# A minibinder for a Holdemania PTS EIIB type-4 domain-containing protein

The target was a PTS EIIB type-4 domain-containing protein from Holdemania.

Target sequence: MIKLLRVDDRLIHGAVAFSWTKQLSISLIILANDKIAKDDFQIMTLDIAKPRGTKLICANVVDSIEEIKKHLTDSVNVMIVTNNILDAANILEEVPEIKSLNLGGLRKKDDTVENLIGAIAVSRADIDICNGLVNKGYEVELRLIPDGKKTYFKDYKL

Starting binder sequence: MISKDDVKLLIEIVEYDLGTARKLYEARESSPKENKEAFDRRIKKYIEDSGDFLEDMKKILEEQ

Predicted structure:
Amino acid sequence: MIKLLRVDDRLIHGAVAFSWTKQLSISLIILANDKIAKDDFQIMTLDIAKPRGTKLICANVVDSIEEIKKHLTDSVNVMIVTNNILDAANILEEVPEIKSLNLGGLRKKDDTVENLIGAIAVSRADIDICNGLVNKGYEVELRLIPDGKKTYFKDYKL
Amino acid sequence: MISKDDVKLLIEIVEYDLGTARKLYEARESSPKENKEAFDRRIKKYIEDSGDFLEDMKKILEEQ
Repeated sequence: MIKLLRVDDRLIHGAVAFSWTKQLSISLIILANDKIAKDDFQIMTLDIAKPRGTKLICANVVDSIEEIKKHLTDSVNVMIVTNNILDAANILEEVPEIKSLNLGGLRKKDDTVENLIGAIAVSRADIDICNGLVNKGYEVELRLIPDGKKTYFKDYKL
Repeated sequence: MISKDDVKLLIEIVEYDLGTARKLYEARESSPKENKEAFDRRIKKYIEDSGDFLEDMKKILEEQ
């Protein structure tokens, strides 16, 4: 079952690895990223960082969507991670069974126009994508860890 | 307001991060010489990213 789709530019680290995988009983992490999928050295370091008892699949976005669809109705609990909002939105478009997007971490960049909840910096393009998702009925929520209170993107009125 | 459960979770996250840093360092020590600098860059980035996450967590807890 798909338990979480998370945007986190820190990818897999303590918060993702421990808090979310424990809370959601994750057994499979799918890291969807076109550049990382070609970087064997980075994949090895991510595999070292993954939570004990989980499997990590690093794949490009297209191949990740195919892998995600294998687990829509089975007992394998899946967390999907992207490092940007656009890739997450593309996954949502191709996998309509996923109804919620978690914004977990996005650091400030040159095109940042807003900082949300202190840890999530978004560009105008990011805002437009998230507004589009909200208008289509998706939940877009902001939490770094699962114990936090949900903050909804729509409530920022951007 | 910080609960006992919040403190326990932060301790577990920090313990996990330290364990991962140790694993990366051990992989670095057993790797070929030409890979050690690339490992050092990854270890440094992991430490910096984990530190940034802790700062984000502190800010969120202060806002609650």

All structures and binding outcomes described here were predicted by computation, and none was measured in an experiment.

## 1. Y16L/A38F

Y16L/A38F reduced predicted binding, and the starting design remained the incumbent. In the binder's first helix, Tyr16 had rested against target Gly14, Phe18 and Pro51 and hydrogen-bonded to the backbone of Ala49 and Lys50, bonds a leucine side chain cannot make. Second-helix Ala38 had touched target Phe41. The mutant could not be placed reliably, so its contacts were unknown.

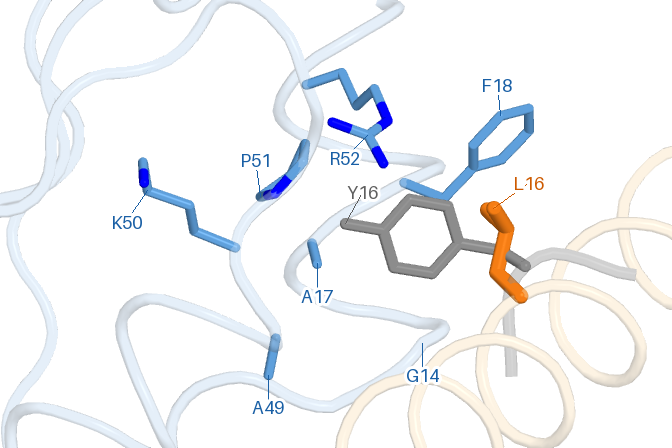
Y16L near target Phe18, Ala49, Lys50 and Pro51, with the old side chain gray, the new one orange and target residues blue. In every panel, a dashed line is a polar contact in that particular model; the description keeps to bonds found in a majority of the models.

## 2. L9Y/F53E

Predicted binding improved with L9Y/F53E, which became the incumbent. First-helix Leu9 had only grazed the target, whereas tyrosine settled against its Ser19. On the second helix, Glu53 traded phenylalanine's packing against target His13, Leu144 and Ile145 for a hydrogen bond to His13. Binder Lys45 and Tyr46 also gained hydrogen bonds to the target backbone, leaving several possible sources of the gain.

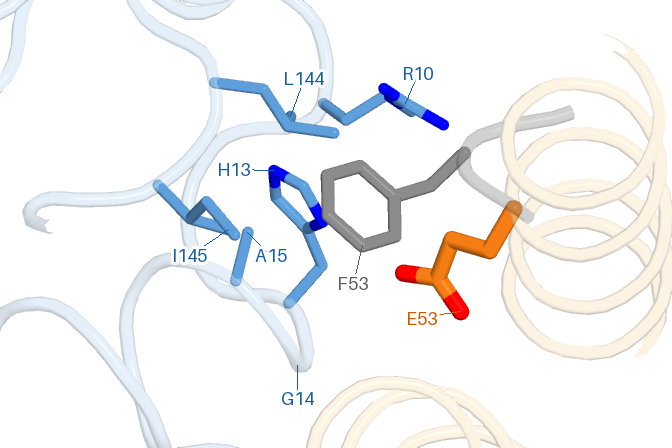
F53E beside target His13, Leu144 and Ile145.

## 3. K23L/L24A

K23L/L24A greatly reduced predicted binding and was discarded. Both first-helix residues had leaned on target Ile48, and Leu24 also on Thr45. No dependable binding mode emerged. Alanine may have been too short to cover this patch, although the loss of lysine could also have mattered.

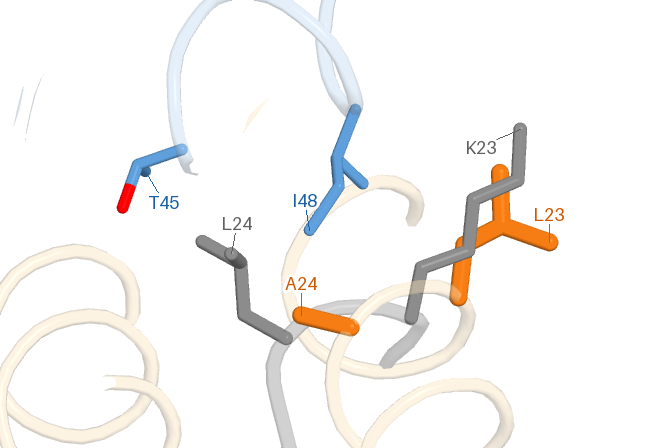
L24A and K23L with target Thr45 and Ile48.

## 4. L24M/A38K

The mutant L24M/A38K improved predicted binding and took over as incumbent. Flexible Met24 kept leucine's contacts with target Thr45 and Ile48. Lys38, like the alanine before it, touched target Phe41, whose ring can accommodate lysine's hydrocarbon stem. Binder Asp49 recovered a salt bridge to target Arg107, while the backbone bonds from Lys45 and Tyr46 disappeared. Neither substitution could be credited alone.

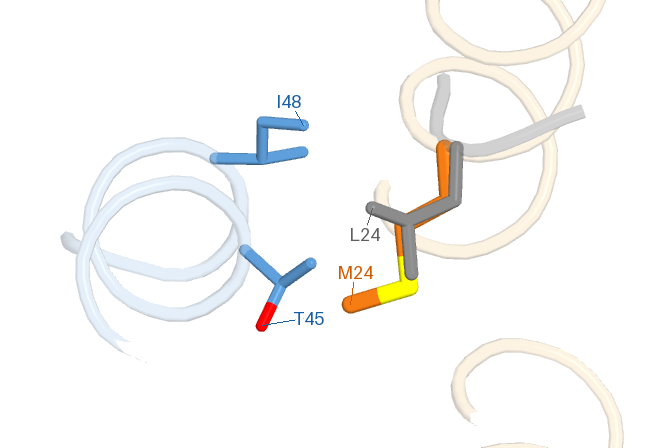
L24M against target Thr45 and Ile48.

## 5. Y9H/D56E

Y9H/D56E left predicted binding essentially unchanged, so the incumbent stayed. Binder Tyr9 had by then spanned target Phe18, Ser19 and Ile145; the smaller histidine kept only Ser19 but added a hydrogen bond to it. Second-helix Glu56 lost aspartate's salt bridge to target Arg10, while binder Tyr46 regained its backbone bond. Gains and losses may have cancelled.

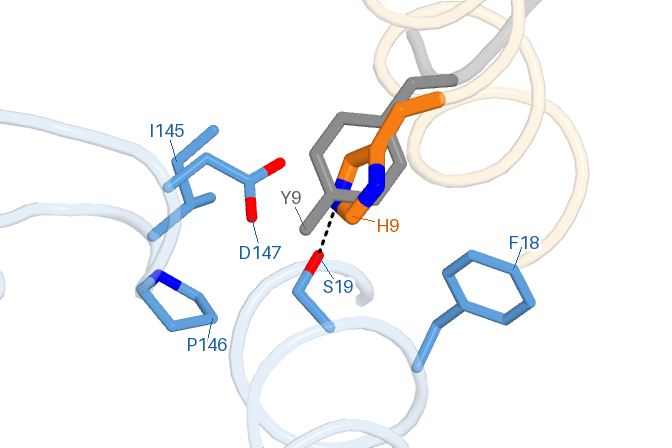
Y9H near target Phe18, Ser19 and Ile145.

## 6. A27G/D56E

With A27G/D56E, predicted binding was reduced, and the mutant was dropped. Glu56 again failed to hold target Arg10, and Gly27 gave up alanine's slight touch on target Ile48. Since D56E had just been tolerated with another partner, suspicion fell on glycine, which may have loosened the binder's first helix.

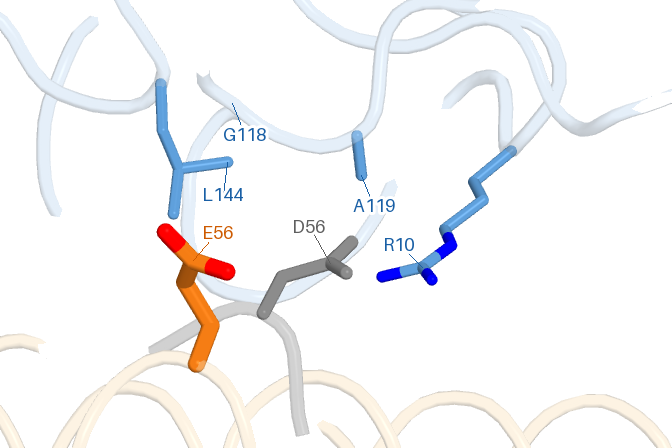
D56E with target Arg10, Ala119 and Leu144.

## 7. E12D/K23E/M24F

A large reduction in predicted binding ruled out E12D/K23E/M24F. In the binder's first helix, Glu12 had lain against target Phe18, Lys23 against Ile48, and Met24 against Thr45 and Ile48. The mutant's position on the target was uncertain. Shortening one side chain, reversing a charge or introducing a rigid ring could each have disturbed this face.

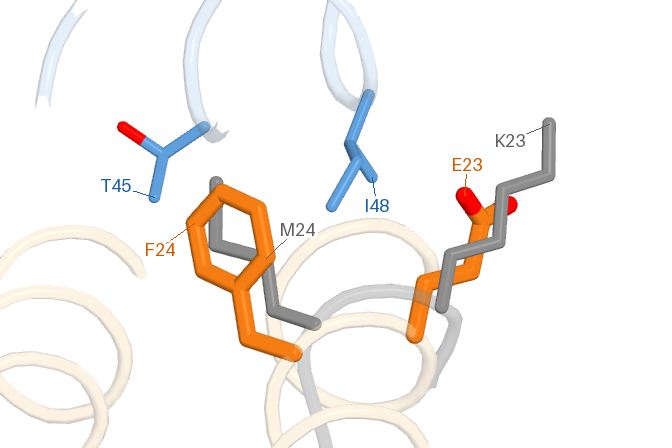
M24F and K23E beside target Thr45 and Ile48.

## 8. Y16S/F39L/D56L

Y16S/F39L/D56L also sharply reduced predicted binding and was not kept. Serine was probably too short to reach Tyr16's backbone partners on the target. Leucine replaced both second-helix Phe39, which had covered target Phe41 and Met44, and Asp56, which had paired with target Arg10. Without a trustworthy model of the complex, these losses could not be separated.

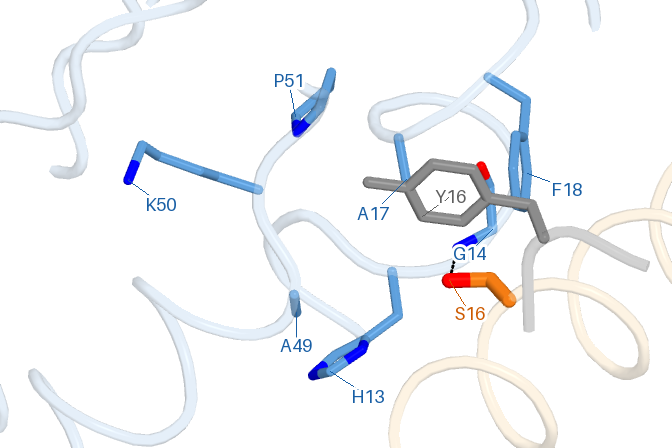
Y16S near target Gly14, Ala17, Ala49 and Lys50.

## 9. F39V/E53D

Predicted binding was much reduced by F39V/E53D, and the incumbent stood. Both substitutions shortened second-helix side chains: valine offered less surface for target Phe41 and Met44, and aspartate had less reach toward target His13. Both also suit helices less well. These explanations remained conjecture because the mutant found no convincing placement.

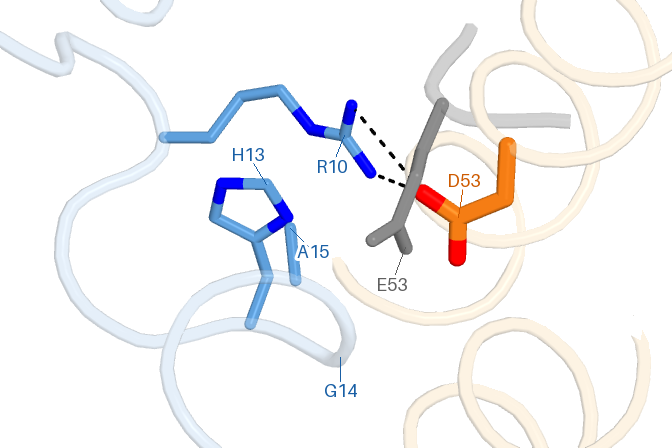
E53D with target Arg10 and His13.

## 10. M24I/N35L

M24I/N35L left predicted binding about unchanged and was not adopted. Ile24 held target Ile48 but let go of Thr45, and second-helix Leu35 lost asparagine's contact with target Phe41. Meanwhile, binder Tyr9 hydrogen-bonded to target Ser19 and binder Met57 met target Ile145. Position 24 appeared to accept several sizeable aliphatic side chains.

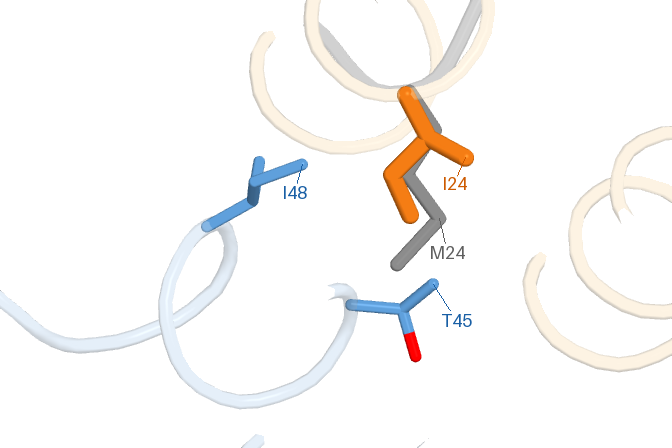
M24I beside target Thr45 and Ile48.

## 11. Y9F/A27G/D49N

Y9F/A27G/D49N reduced predicted binding substantially and was rejected. Phe9 retained target Phe18 and Ser19 but not Ile145, and Gly27 again made no lasting contact. On the second helix, neutral Asn49 forfeited aspartate's salt bridge to target Arg107 and only brushed Arg10 and His13. Removing an acid from this basic patch plausibly added to any cost of glycine.

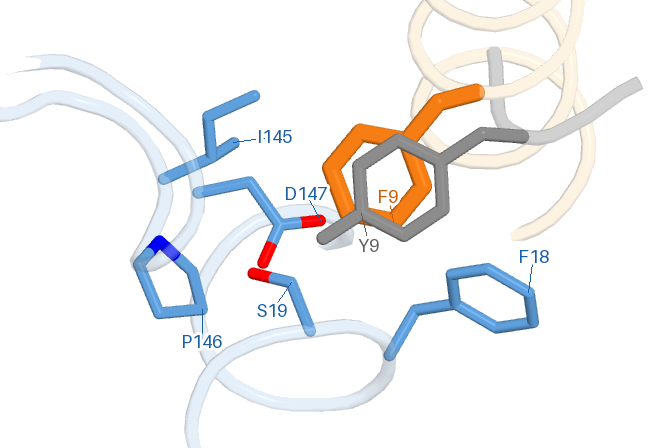
Y9F near target Phe18, Ser19 and Ile145.

## 12. K45E/D52E/M57V

Improved predicted binding made K45E/D52E/M57V the new incumbent. Binder Lys45 had sat close to the like-charged target Arg107, so glutamate probably relieved repulsion, though it formed no stable contact itself. Further along the second helix, Glu52 bridged to target Arg10 where aspartate had bridged to Arg107. Neither Met57 nor Val57 engaged the target consistently. Binder Arg42 gained a hydrogen bond to target Thr45, while Asp49 lost its salt bridge.

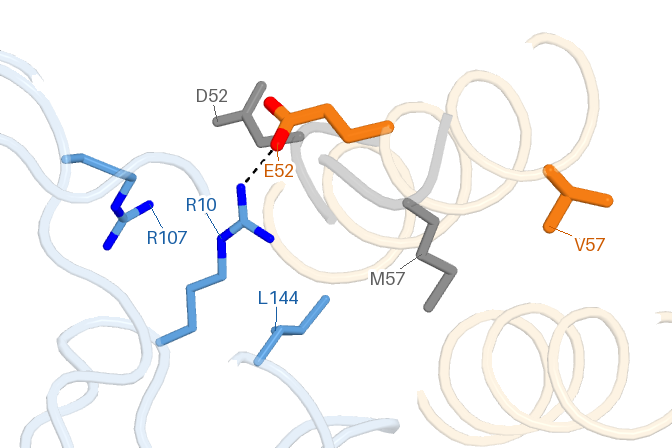
D52E and M57V with target Arg10, Arg107 and Leu144.

## 13. L10F/F39H

L10F/F39H strongly reduced predicted binding and was set aside. First-helix Phe10 pressed against target Ile145, which leucine had scarcely reached. His39 kept target Phe41 and Met44 but lost Thr45. These small shifts did not explain so large a drop, although polar histidine may have suited that nonpolar surface poorly.

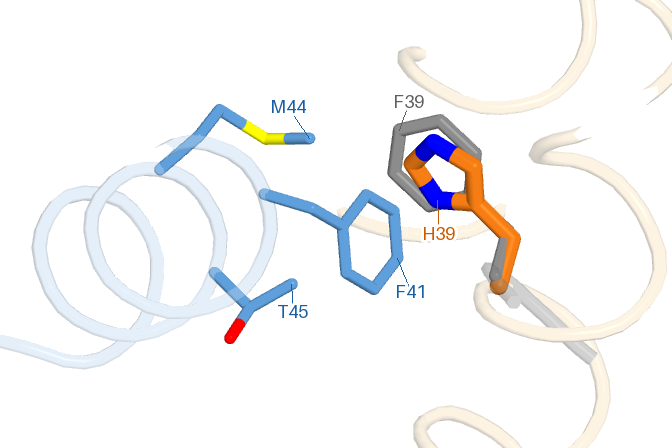
F39H against target Phe41, Met44 and Thr45.

## 14. Y9R/F39K

The incumbent survived Y9R/F39K, for which predicted binding was severely reduced. Flexible cations replaced two binder rings: Tyr9, next to target Phe18 and Ser19, and Phe39, next to target Phe41, Met44 and Thr45. No reliable complex was obtained. Every replacement of Phe39 had accompanied a large decline, suggesting a need for its nonpolar ring, though none was tested alone.

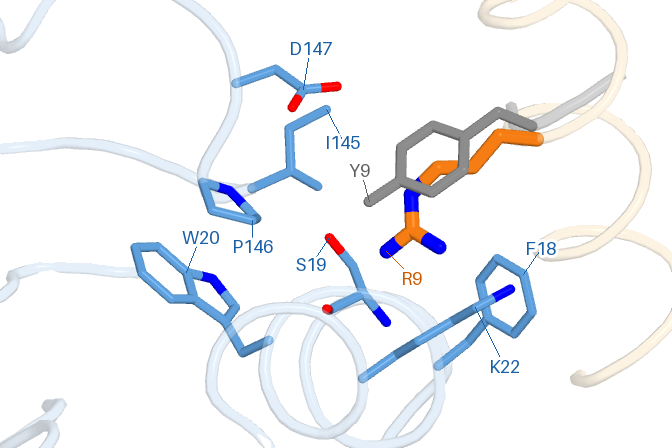
Y9R near target Phe18, Ser19 and Lys22, with the mutant laid onto the earlier design's pose.

## 15. A21L/D56E

A21L/D56E improved predicted binding and was carried forward. First-helix position 21 made no persistent target contact with either side chain. Asp56 had lost its hold in the incumbent, whereas Glu56 formed a salt bridge to target Arg10 and lay against Leu144. It had done neither in mutants 5 and 6, so its extra reach apparently helped only in certain surroundings. An indirect contribution from Leu21 remained possible.

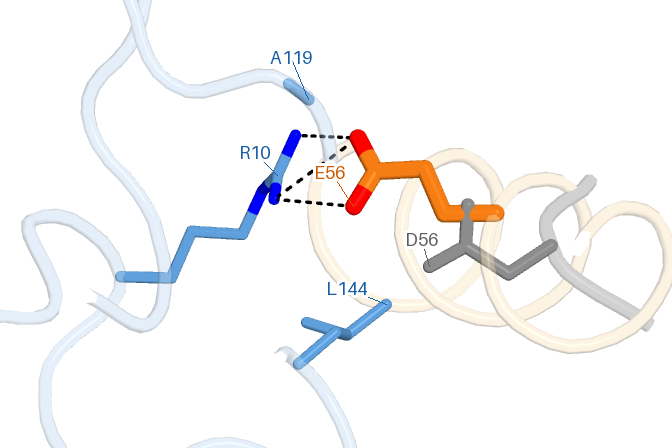
D56E with target Arg10, Ala119 and Leu144, the old binder laid onto the new pose.

## 16. R42N/D49L

Predicted binding was reduced in R42N/D49L, which was not retained. Second-helix Arg42 had stretched along target Phe41 and hydrogen-bonded to Thr45; the shorter asparagine hardly met either. Leu49 still touched target Arg10 but could not reproduce aspartate's hydrogen bond to His13 or its salt bridge to Arg107, which the incumbent had regained. Either loss of polar contacts could have been responsible.

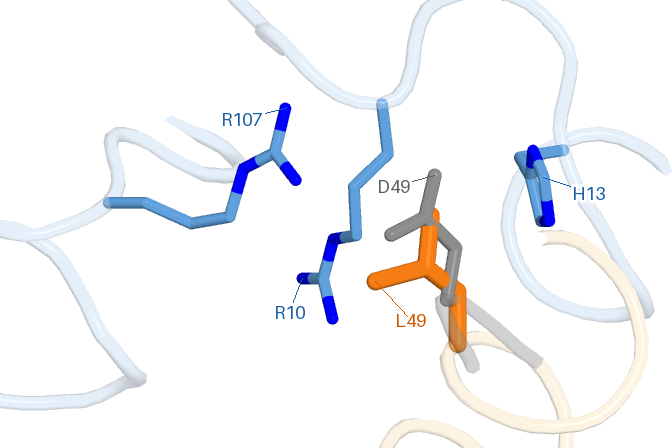
D49L among target Arg10, His13 and Arg107.

## 17. I13F/E53L/E56L

With I13F/E53L/E56L, predicted binding was roughly unchanged, and the incumbent was kept. First-helix Phe13 extended isoleucine's contact with target Ala15 to Val16. Leu53 nestled among target Arg10, His13, Val16 and Leu144, where glutamate had by then touched only Val16. Leu56 lost the Arg10 salt bridge but contacted target Ala119 and Leu144. Broader hydrophobic contact seemed to offset the lost charge pairing.

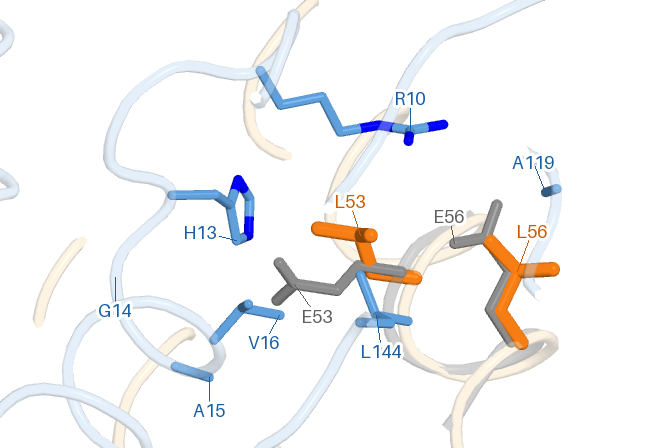
E53L and E56L near target Arg10, His13, Val16, Ala119 and Leu144.

## 18. K23F/Y46L/V57H

K23F/Y46L/V57H brought a steep reduction in predicted binding and was abandoned. Phe23 only skimmed target Ile48, against which lysine had rested. Second-helix Leu46 lost both of tyrosine's interactions, the packing with target His13 and the hydrogen bond to the Gly14 backbone. His57 made firmer contact with target Leu144 than valine had, but this apparently could not compensate.

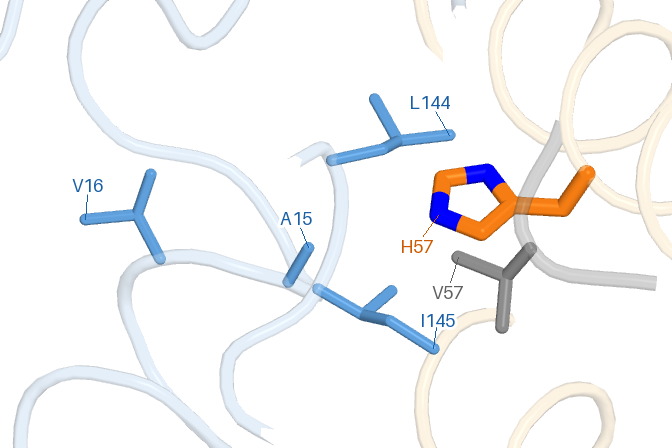
V57H beside target Leu144 and Ile145.

## 19. Y16K/E53G

Y16K/E53G greatly reduced predicted binding, leaving the incumbent in place. Lys16 hovered loosely near target Ala49 to Arg52, without tyrosine's ring packing or backbone hydrogen bonds. Gly53 lost contact with target Val16 and may have weakened the second helix. Binder Glu56 also lost its salt bridge to target Arg10.

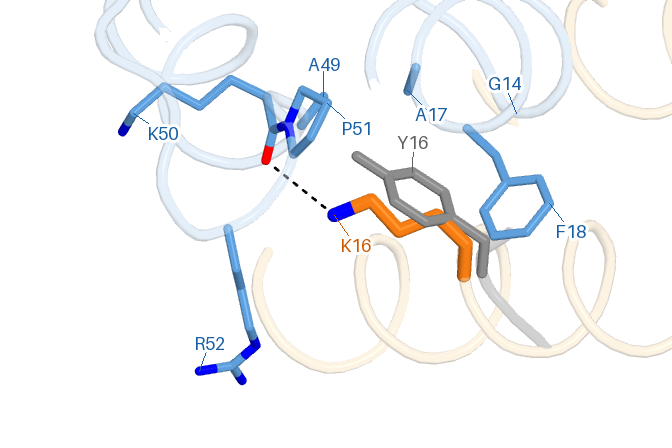
Y16K near target Phe18, Ala49, Lys50 and Pro51.

## What the predictions favored

The best design was mutant 15, which carried L9Y/A21L/L24M/A38K/K45E/D52E/F53E/D56E/M57V. Its predicted binding was greatly improved over the start, and its interface was modelled with confidence.

Final binder sequence: MISKDDVKYLIEIVEYDLGTLRKMYEARESSPKENKEKFDRRIKEYIEDSGEELEEVKKILEEQ

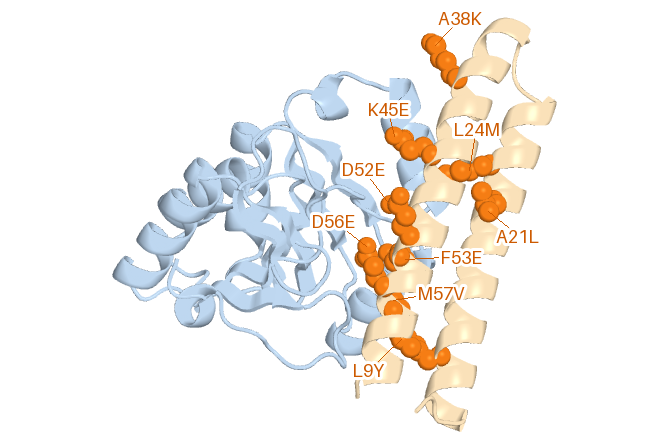
The final complex, with the target pale blue, the binder pale orange and side chains that differ from the start as orange spheres.

The predictions favored three aromatic anchors on the binder: Tyr16, bonded to the backbone of target Ala49 and Lys50; Phe39, against target Phe41 and Met44; and Tyr46, at target His13 and Gly14. Around them, a ring with a polar group at position 9 suited target Ser19, Lys23 and a sizeable aliphatic residue at 24 covered target Ile48, and the long Arg42 reached target Phe41 and Thr45.

Opposite target Arg10 and Arg107, the models preferred acids on the second helix: aspartate at 49, glutamate at 52 and 56, and no positive charge at 45. Leucines at 53 and 56 were a comparable alternative when accompanied by Phe13.

Mutants fared worse when they replaced an aromatic anchor or Lys23, neutralized Asp49, shortened Glu53 to aspartate or put glycine into a helix. Because substitutions always came in groups, each of these preferences remained an inference.